# Tuning an antibody against a DUF4377 protein

The target is a DUF4377 domain-containing protein from Cyanophyceae, the cyanobacteria. The site lies mostly on its strands, where hydrophobic and acidic side chains sit close together.

Target sequence: MLSALLGLGTVAIAACTAPEESAETSPDAEIVTLYVGPEKVECVGVAPQQCLQVRYSLADEYELFYSSINGFNYEPGYEYELIVQKTPVENPPADASSIEWTLVDVGSQTPAETNP

The binder is an antibody Fv with a heavy and a light chain.

Starting design: VH: DVQLQESGPSLVKPSQTLSLTCSVTGDSSENVRSSWIRKFPGNRLEYMGYVVLEWYAKYNPSLKSRISITRDTSKNQYYLDLNSVTTEDTATYYCANGQLQYWGQGTLVTVSA VL: DIVLTQSPATLSVTPGNSVSLSCRASQSVRKNLHWYQQKSHESPRLLIKAASERLSGIPSRFSGSGSGTDFTLSINSVETEDFGMYFCQQNSLFTTTFGGGTKLEIK

Backbone model:
Amino acid sequence: MLSALLGLGTVAIAACTAPEESAETSPDAEIVTLYVGPEKVECVGVAPQQCLQVRYSLADEYELFYSSINGFNYEPGYEYELIVQKTPVENPPADASSIEWTLVDVGSQTPAETNP
Amino acid sequence: DVQLQESGPSLVKPSQTLSLTCSVTGDSSENVRSSWIRKFPGNRLEYMGYVVLEWYAKYNPSLKSRISITRDTSKNQYYLDLNSVTTEDTATYYCANGQLQYWGQGTLVTVSA
Amino acid sequence: DIVLTQSPATLSVTPGNSVSLSCRASQSVRKNLHWYQQKSHESPRLLIKAASERLSGIPSRFSGSGSGTDFTLSINSVETEDFGMYFCQQNSLFTTTFGGGTKLEIK
């Protein structure tokens, strides 16, 4: 009596090959708007670091952003409106992001209002 | 410092395409907007649009699909094409950097039969 | 669109006197408001960025103030070289608009 159960184990391995050969890398990868706050804050990703504070809409609360934005020269004390491009990273190292973020446009860099 | 200079025709006939070139010297950062602005008779300024890199552009909605702004970073130049012009497009045209701090000298373009 | 309304449209002043030019935004631009001077046959010249930050080389008699929707450019002791057009400009929410301008002319 041959066991069909042994065949089920090997079927799962074959499914991992198909998604990689049809990779969805687009030259116009996702473009998003980021609003960046005037201060970095202490945070813990893979290790202790400084995180940007971002929001995806002016109505949203700021949230921690654990990645860096390529080409973005952050200066504390300013609020930013940015256009950035998200690019999936193929086979990222275990301790690295699966998304690469690249600056496209600095829409504005406005001094944060300070309360006297 | 950045220097910008517009070049192109000073007279264009109605229904034709107005084509201008902005030549840039000094700073040529690809992540900075390359902008076009025009000043009408009567001193009204209109921001026309910009390009970043060679492929991301955004335009004033009032110009709709008549406008194209493109950039060739290998020549340190960017371009304005404005299709189907009318006499209402008569203006002084300026190129400027993204912070609108450095402006070209401006070129008057007259649209006349 | 964010509309910038400048007033007055024309301001006549005797050299030596001080003036204030107004720019009002239709919605908050926080401090993302800039002031330009344009004299006859010249390109616009950036004077003040981010509401109050005077650019290098701009005389100290120029100052800017305001935040949100109401902004002022002040010229303390107007000099003859100051006559010309003044424009405010904003670039918030990925838009760029100019005010209609104030003409500063000799009285």

Every structure and binding effect described here is computed, not measured. Numbering is sequential along each chain and follows no antibody scheme.

At the start, the heavy chain gathers around target V104 and D105, while light CDR-L3 lies against target E81 to I83. Each trial mutates the working design, meaning the best so far, and is compared with it.

## Trial 1

Heavy A57 and K58 in CDR-H2 and heavy Q99 in CDR-H3 have no lasting target contact. Are A57T, K58L and Q99H bad news for binding?

Result: No, good news: predicted binding rises, and all three are kept. The pose shifts, heavy H99 hydrogen-bonds to the backbone of target V106, and heavy L53 meets target V104. Heavy T57 grazes target A23, while heavy L58 stays free. The added contacts may help, but no single mutation can claim the gain.

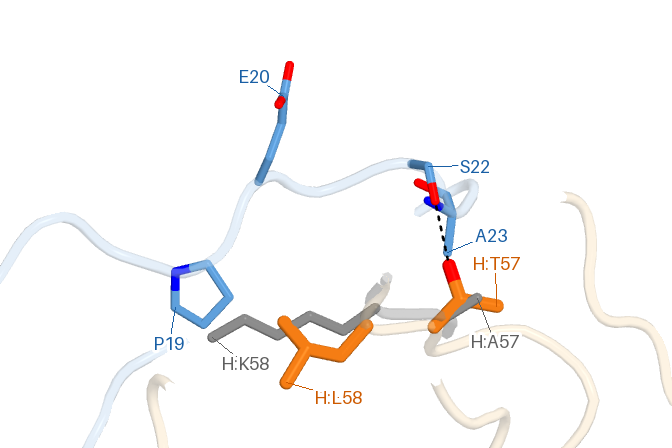
Heavy A57T and K58L near target S22 and A23, with the old binder laid onto the new pose (old side chains gray, new orange, target blue). In every panel, a dashed line is a polar contact in that particular model; some don't hold up in repeat predictions, and the text doesn't count them.

## Trial 2

In CDR-H2, heavy L53 rests on target V104, heavy Y56 covers target I83 and V104, and heavy T57 grazes target A23. Would L53T, Y56H and T57P count as affinity maturation?

Result: No, they sharply erode predicted affinity and are dropped. No reliable pose emerges. More polar side chains may cover the hydrophobic patch poorly, and proline may distort the loop.

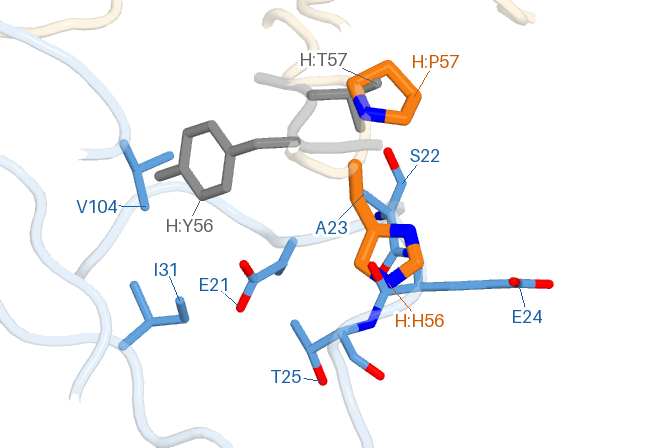
Heavy Y56H and T57P, laid onto the earlier pose near target A23, I31 and V104.

## Trial 3

Heavy S29 in CDR-H1 and E54 in CDR-H2 have no steady partner, and light K31 in CDR-L1 brushes target T110. Would heavy S29D, heavy E54K and light K31R help or hurt the interaction?

Result: Neither, really, in the prediction, so the working design stays. In a shifted pose, light R31 reaches target E113, heavy V52 meets target D105, and light L93 meets target Y35. Extra contacts do not guarantee a better design.

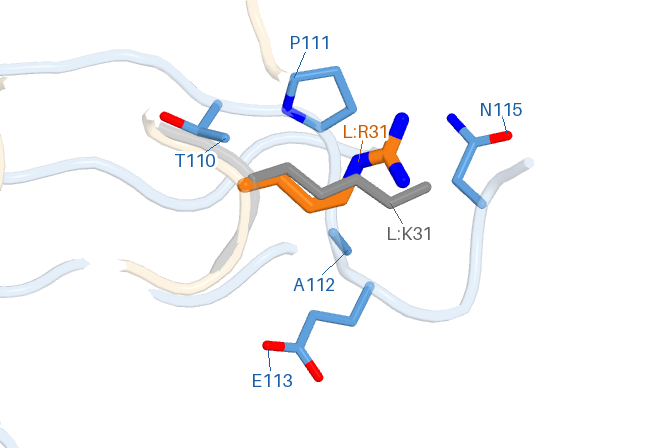
Light K31R near target T110 and E113, with the old binder laid onto the new pose.

## Trial 4

Heavy L58 has no regular contact, and light F94 in CDR-L3 currently only skims target Y35. Do heavy L58Y and light F94I spell trouble for binding?

Result: Yes, predicted binding suffers badly, and both are discarded. Neither new residue holds the target, the pose moves, and heavy Y50 loses its packing against target D105. Branched isoleucine may fit poorly where a flat ring sat, though the heavy mutation could share the blame.

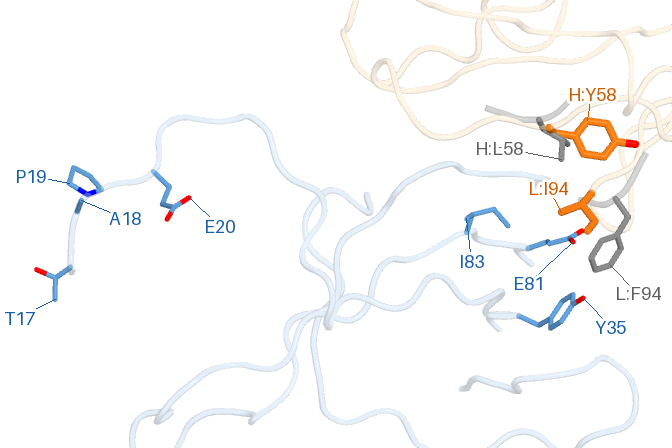
Light F94I and heavy L58Y, with target P19, Y35, E81 and I83.

## Trial 5

Heavy S28 in CDR-H1 makes no lasting contact, and light K31 still brushes target T110. Would heavy S28F with light K31R be an affinity-maturing change?

Result: Yes, modelled affinity improves, and both join the working design. Light R31 lies against target E113, a reasonable neighbour for a long, positive side chain. Heavy V52 gains target D105, heavy W55 gains target A23, and light R30 gains target L58. Heavy F28 finds no partner, and K31R also appears in the neutral trial 3, so the contacts do not settle the cause.

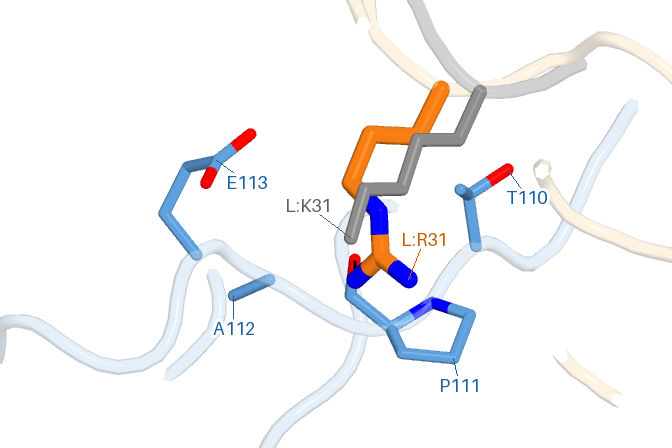
Light K31R beside target T110 to E113.

## Trial 6

Light L93 rests on target Y35 and L58, while light F94 now nestles among target T33, Y35, E81, L82 and I83. Both make backbone hydrogen bonds to target E81. Would L93Y and F94L help or hurt?

Result: They hurt predicted binding and are left out. The hydrogen bonds survive a pose shift, but packing narrows to target L58 for light Y93 and target I83 for light L94. Light R30 also loses a salt bridge to target E81. Leucine probably cannot cover as much strand surface as phenylalanine.

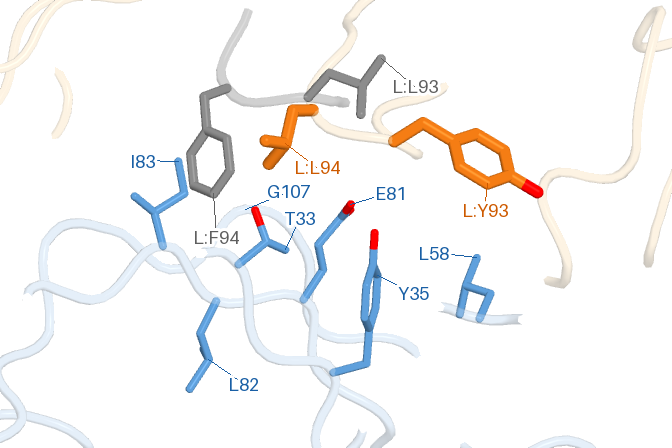
Light L93Y and F94L among target Y35, L58, E81 and I83.

## Trial 7

Heavy Y50 in CDR-H2 hydrogen-bonds to target D105, heavy L53 touches target V104, and light F94 fills the patch around target I83. Are heavy Y50H, heavy L53V and light F94I bad news?

Result: Yes, computed binding falls steeply, and none is kept. The pose shifts, heavy H50 and V53 only graze their partners, and light I94 disengages. Light L93 loses its backbone bond to target E81, although light N32 gains a bond to that residue. Shorter side chains likely loosen the hold of both chains.

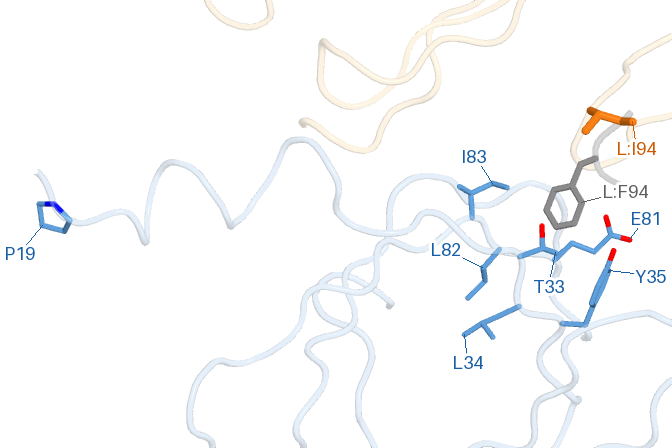
Light F94I with target T33, Y35 and E81 to I83.

## Trial 8

Heavy L58 is free, heavy H99 bonds to the backbone of target V106, and light E53 in CDR-L2 skims target P111. Would heavy L58V, heavy H99Q and light E53L mature affinity?

Result: No, predicted affinity stays about flat, and the working design stands. As the pose shifts, heavy Q99 lacks the hydrogen bond, while light L53 settles against target P111. Gain and loss may cancel, or neither may matter much.

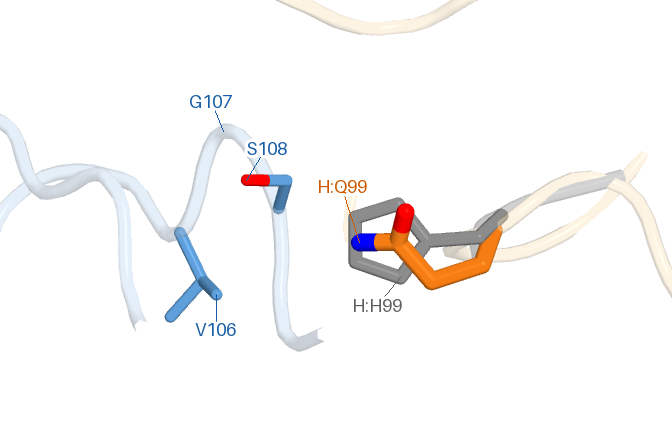
Heavy H99Q near target V106 to S108, with the old binder laid onto the new pose.

## Trial 9

Heavy L58 still has no partner, whereas light L93 touches target Y35 and L58 and makes a backbone bond to target E81. Would heavy L58R and light L93I help or hurt?

Result: They hurt greatly in the prediction and are rejected. Neither new residue makes steady contact, light F94 loses target T33, and light R30 loses its salt bridge to target E81. Isoleucine branches closer to the backbone than leucine and may unsettle CDR-L3, but the arginine's effect cannot be separated.

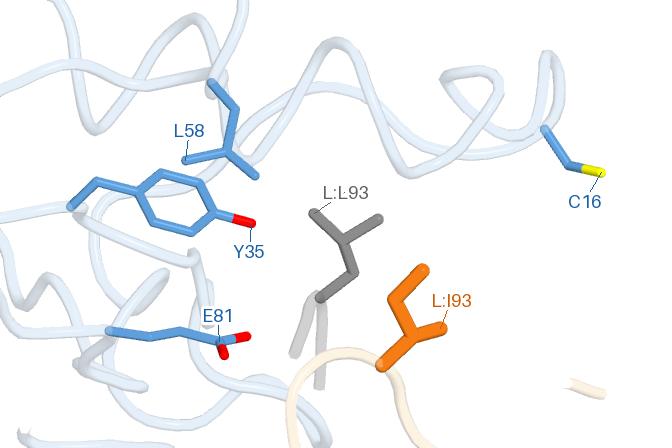
Light L93I with target Y35, L58 and E81.

## Trial 10

Heavy E54 has no lasting contact, and light S92 in CDR-L3 just reaches target E81. Are heavy E54G and light S92F bad news for binding?

Result: No, binding is expected to rise, and both are carried forward. Light F92 lies against target L58 and E81. The shifted pose brings heavy H99 against target G107, while light R30 gives up target L58 and E81. The ring plausibly buries surface that serine cannot, and removing a glutamate may suit this acidic site.

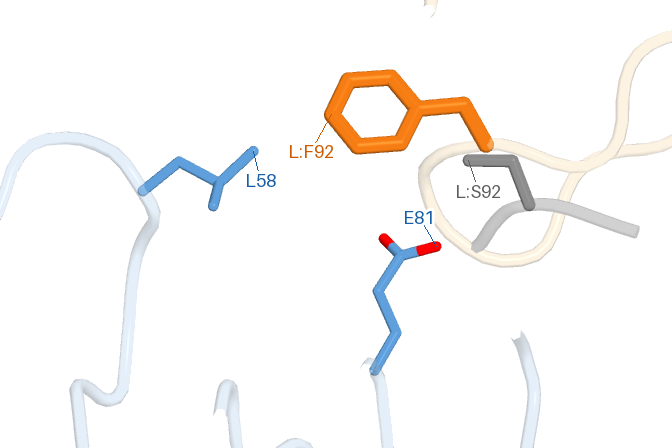
Light S92F beside target L58 and E81.

## Trial 11

Heavy Y56 covers target I83 and V104, and light N91 in CDR-L3 hydrogen-bonds to the backbone of target G107. Would heavy Y56L and light N91Y qualify as affinity maturation?

Result: No, modelled affinity erodes severely, and neither stays. The variant cannot be placed on the target with confidence. Leucine may cover too little, and tyrosine may be too bulky for the asparagine's position.

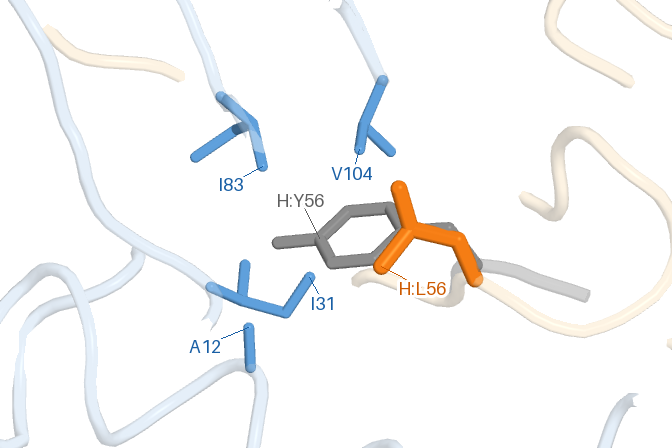
Heavy Y56L, laid onto the earlier pose near target I31, I83 and V104.

## Trial 12

In CDR-H2, heavy V52 sits against target D105, while heavy Y59 has no steady partner. Would V52M and Y59V help or hurt the interaction?

Result: They hurt it badly in the model and are dropped. Heavy M52 touches both target V104 and D105, but the pose moves and light E53 leaves target P111. These contacts do not explain so large a loss.

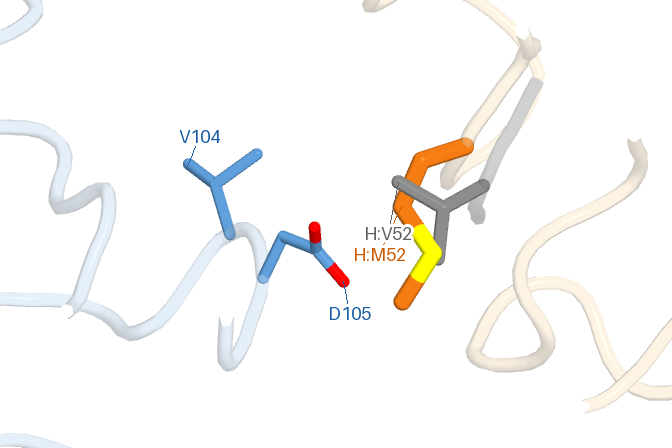
Heavy V52M beside target V104 and D105.

## Trial 13

Heavy Y56 spans target I83 and V104, and light F92 spans target L58 and E81. Do heavy Y56R and light F92W mean bad news?

Result: Yes, predicted binding suffers, so the working design is unchanged. In the shifted pose, light W92 keeps both partners, but heavy R56 loses target I83 and heavy H99 loses target G107. A charged, flexible side chain seems a poor substitute for a ring on this hydrophobic patch.

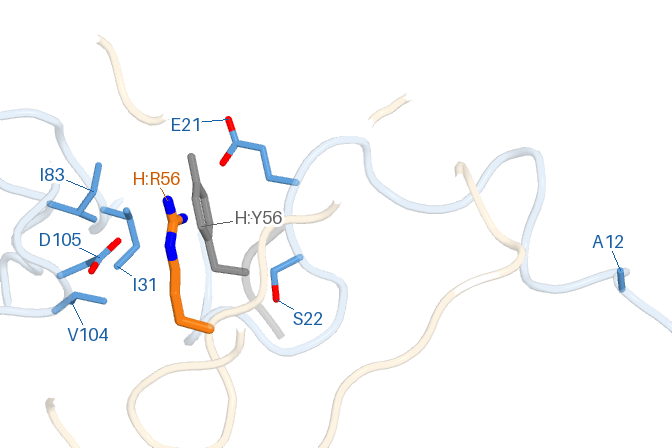
Heavy Y56R near target I83, V104 and D105.

## Trial 14

Light R31 rests on target E113, and light T95 in CDR-L3 has no regular contact. Would R31K and T95S mature affinity?

Result: No, computed affinity holds roughly level, and neither is adopted. Light K31 only brushes target T110, P111 and E113, and light S95 stays free. With the pose shifted, light S67 in the framework hydrogen-bonds to target E113. Either positive residue appears acceptable at light position 31.

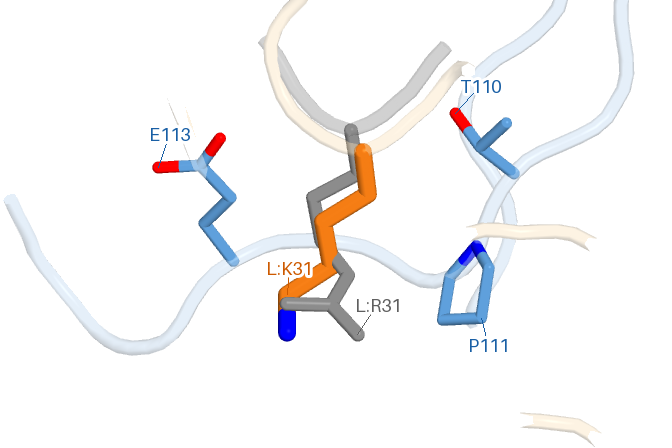
Light R31K with target T110, P111 and E113.

## Trial 15

Heavy Y50 hydrogen-bonds to target D105, heavy W55 in CDR-H2 covers target E24, I31 and V104, and heavy Y59 is free. Would Y50F, W55F and Y59I help or hurt?

Result: They hurt predicted binding and are set aside. The pose shifts, and heavy F50 still touches target D105 but has no hydroxyl to bond with it. Heavy F55 merely grazes target A23, and heavy I59 remains free. Both the missing bond and the smaller ring plausibly contribute.

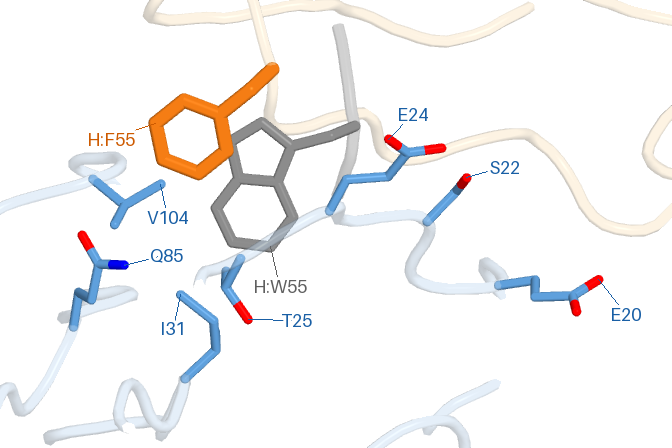
Heavy W55F near target E24, I31 and V104.

## Trial 16

Heavy T57 now has no lasting contact, while light F94 lies among target T33, E81, L82, I83 and G107. Are heavy T57K and light F94Q bad news for binding?

Result: Yes, modelled binding weakens, and both are discarded. Heavy K57 stays free. Light Q94 hydrogen-bonds to target T33 but packs only against target I83, and light F92 and L93 each lose some packing as the pose moves. A polar bond apparently does not replace the ring's broad fit.

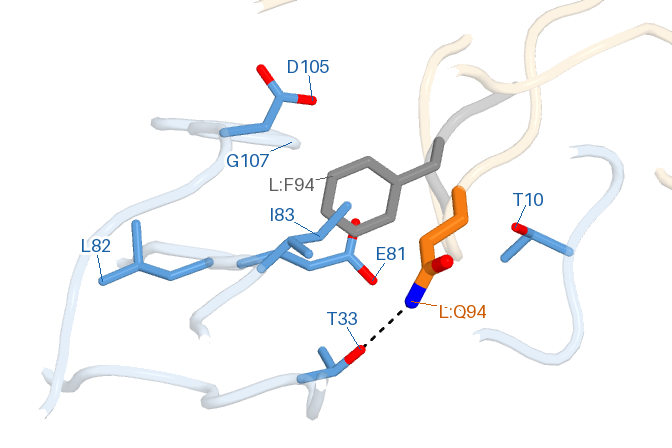
Light F94Q among target T33, E81, I83 and G107.

## Trial 17

Heavy R33 in CDR-H1 forms a salt bridge with target D105, and light T95 has no steady partner. Would heavy R33V with light T95A be an affinity-maturing change?

Result: No, predicted affinity drops sharply, and neither is kept. No dependable pose remains. Valine has neither the reach nor the charge of arginine, so the lost salt bridge is the likelier cause, though it is not tested alone.

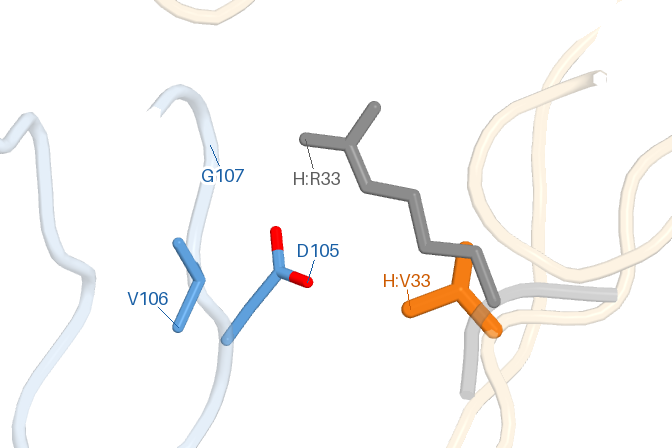
Heavy R33V, laid onto the earlier pose near target D105, V106 and G107.

## What this target wants

The best design is the one from trial 10, carrying heavy S28F, E54G, A57T, K58L and Q99H with light K31R and S92F. It is predicted to bind far better than the start, with moderate confidence in its interface.

Final design: VH: DVQLQESGPSLVKPSQTLSLTCSVTGDFSENVRSSWIRKFPGNRLEYMGYVVLGWYTLYNPSLKSRISITRDTSKNQYYLDLNSVTTEDTATYYCANGHLQYWGQGTLVTVSA VL: DIVLTQSPATLSVTPGNSVSLSCRASQSVRRNLHWYQQKSHESPRLLIKAASERLSGIPSRFSGSGSGTDFTLSINSVETEDFGMYFCQQNFLFTTTFGGGTKLEIK

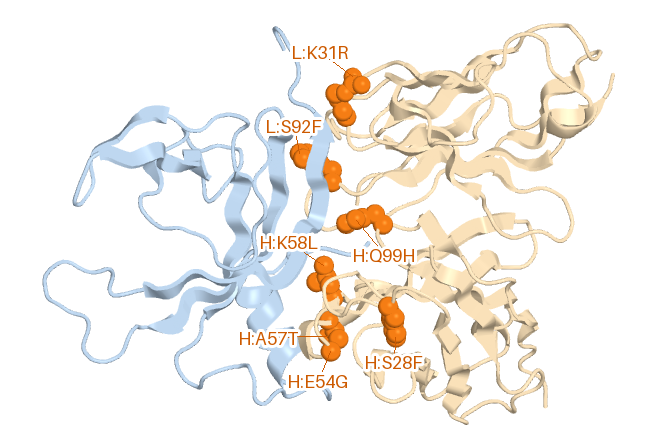
The final complex, with the target pale blue, the binder pale orange and the side chains that differ from the start as orange spheres.

On the heavy chain, the predictions favor a positive charge at R33, a hydroxyl at Y50 and a compact V52 around target D105. They favor hydrophobic cover from heavy L53 and the rings of W55 and Y56 over target I31, I83 and V104.

On the light chain, they favor a small polar N91 at the backbone of target G107, an aromatic residue at 92 and leucine at 93 against target L58, and phenylalanine at 94 across target T33 and E81 to I83. Light positions 31 and 53 and heavy position 99 seem more tolerant.

Because the mutations come in groups, these preferences are inferences. The predictions argue against removing the partners of target D105, shrinking or replacing the rings at heavy 55, heavy 56 and light 94, and putting isoleucine at light 93 or 94.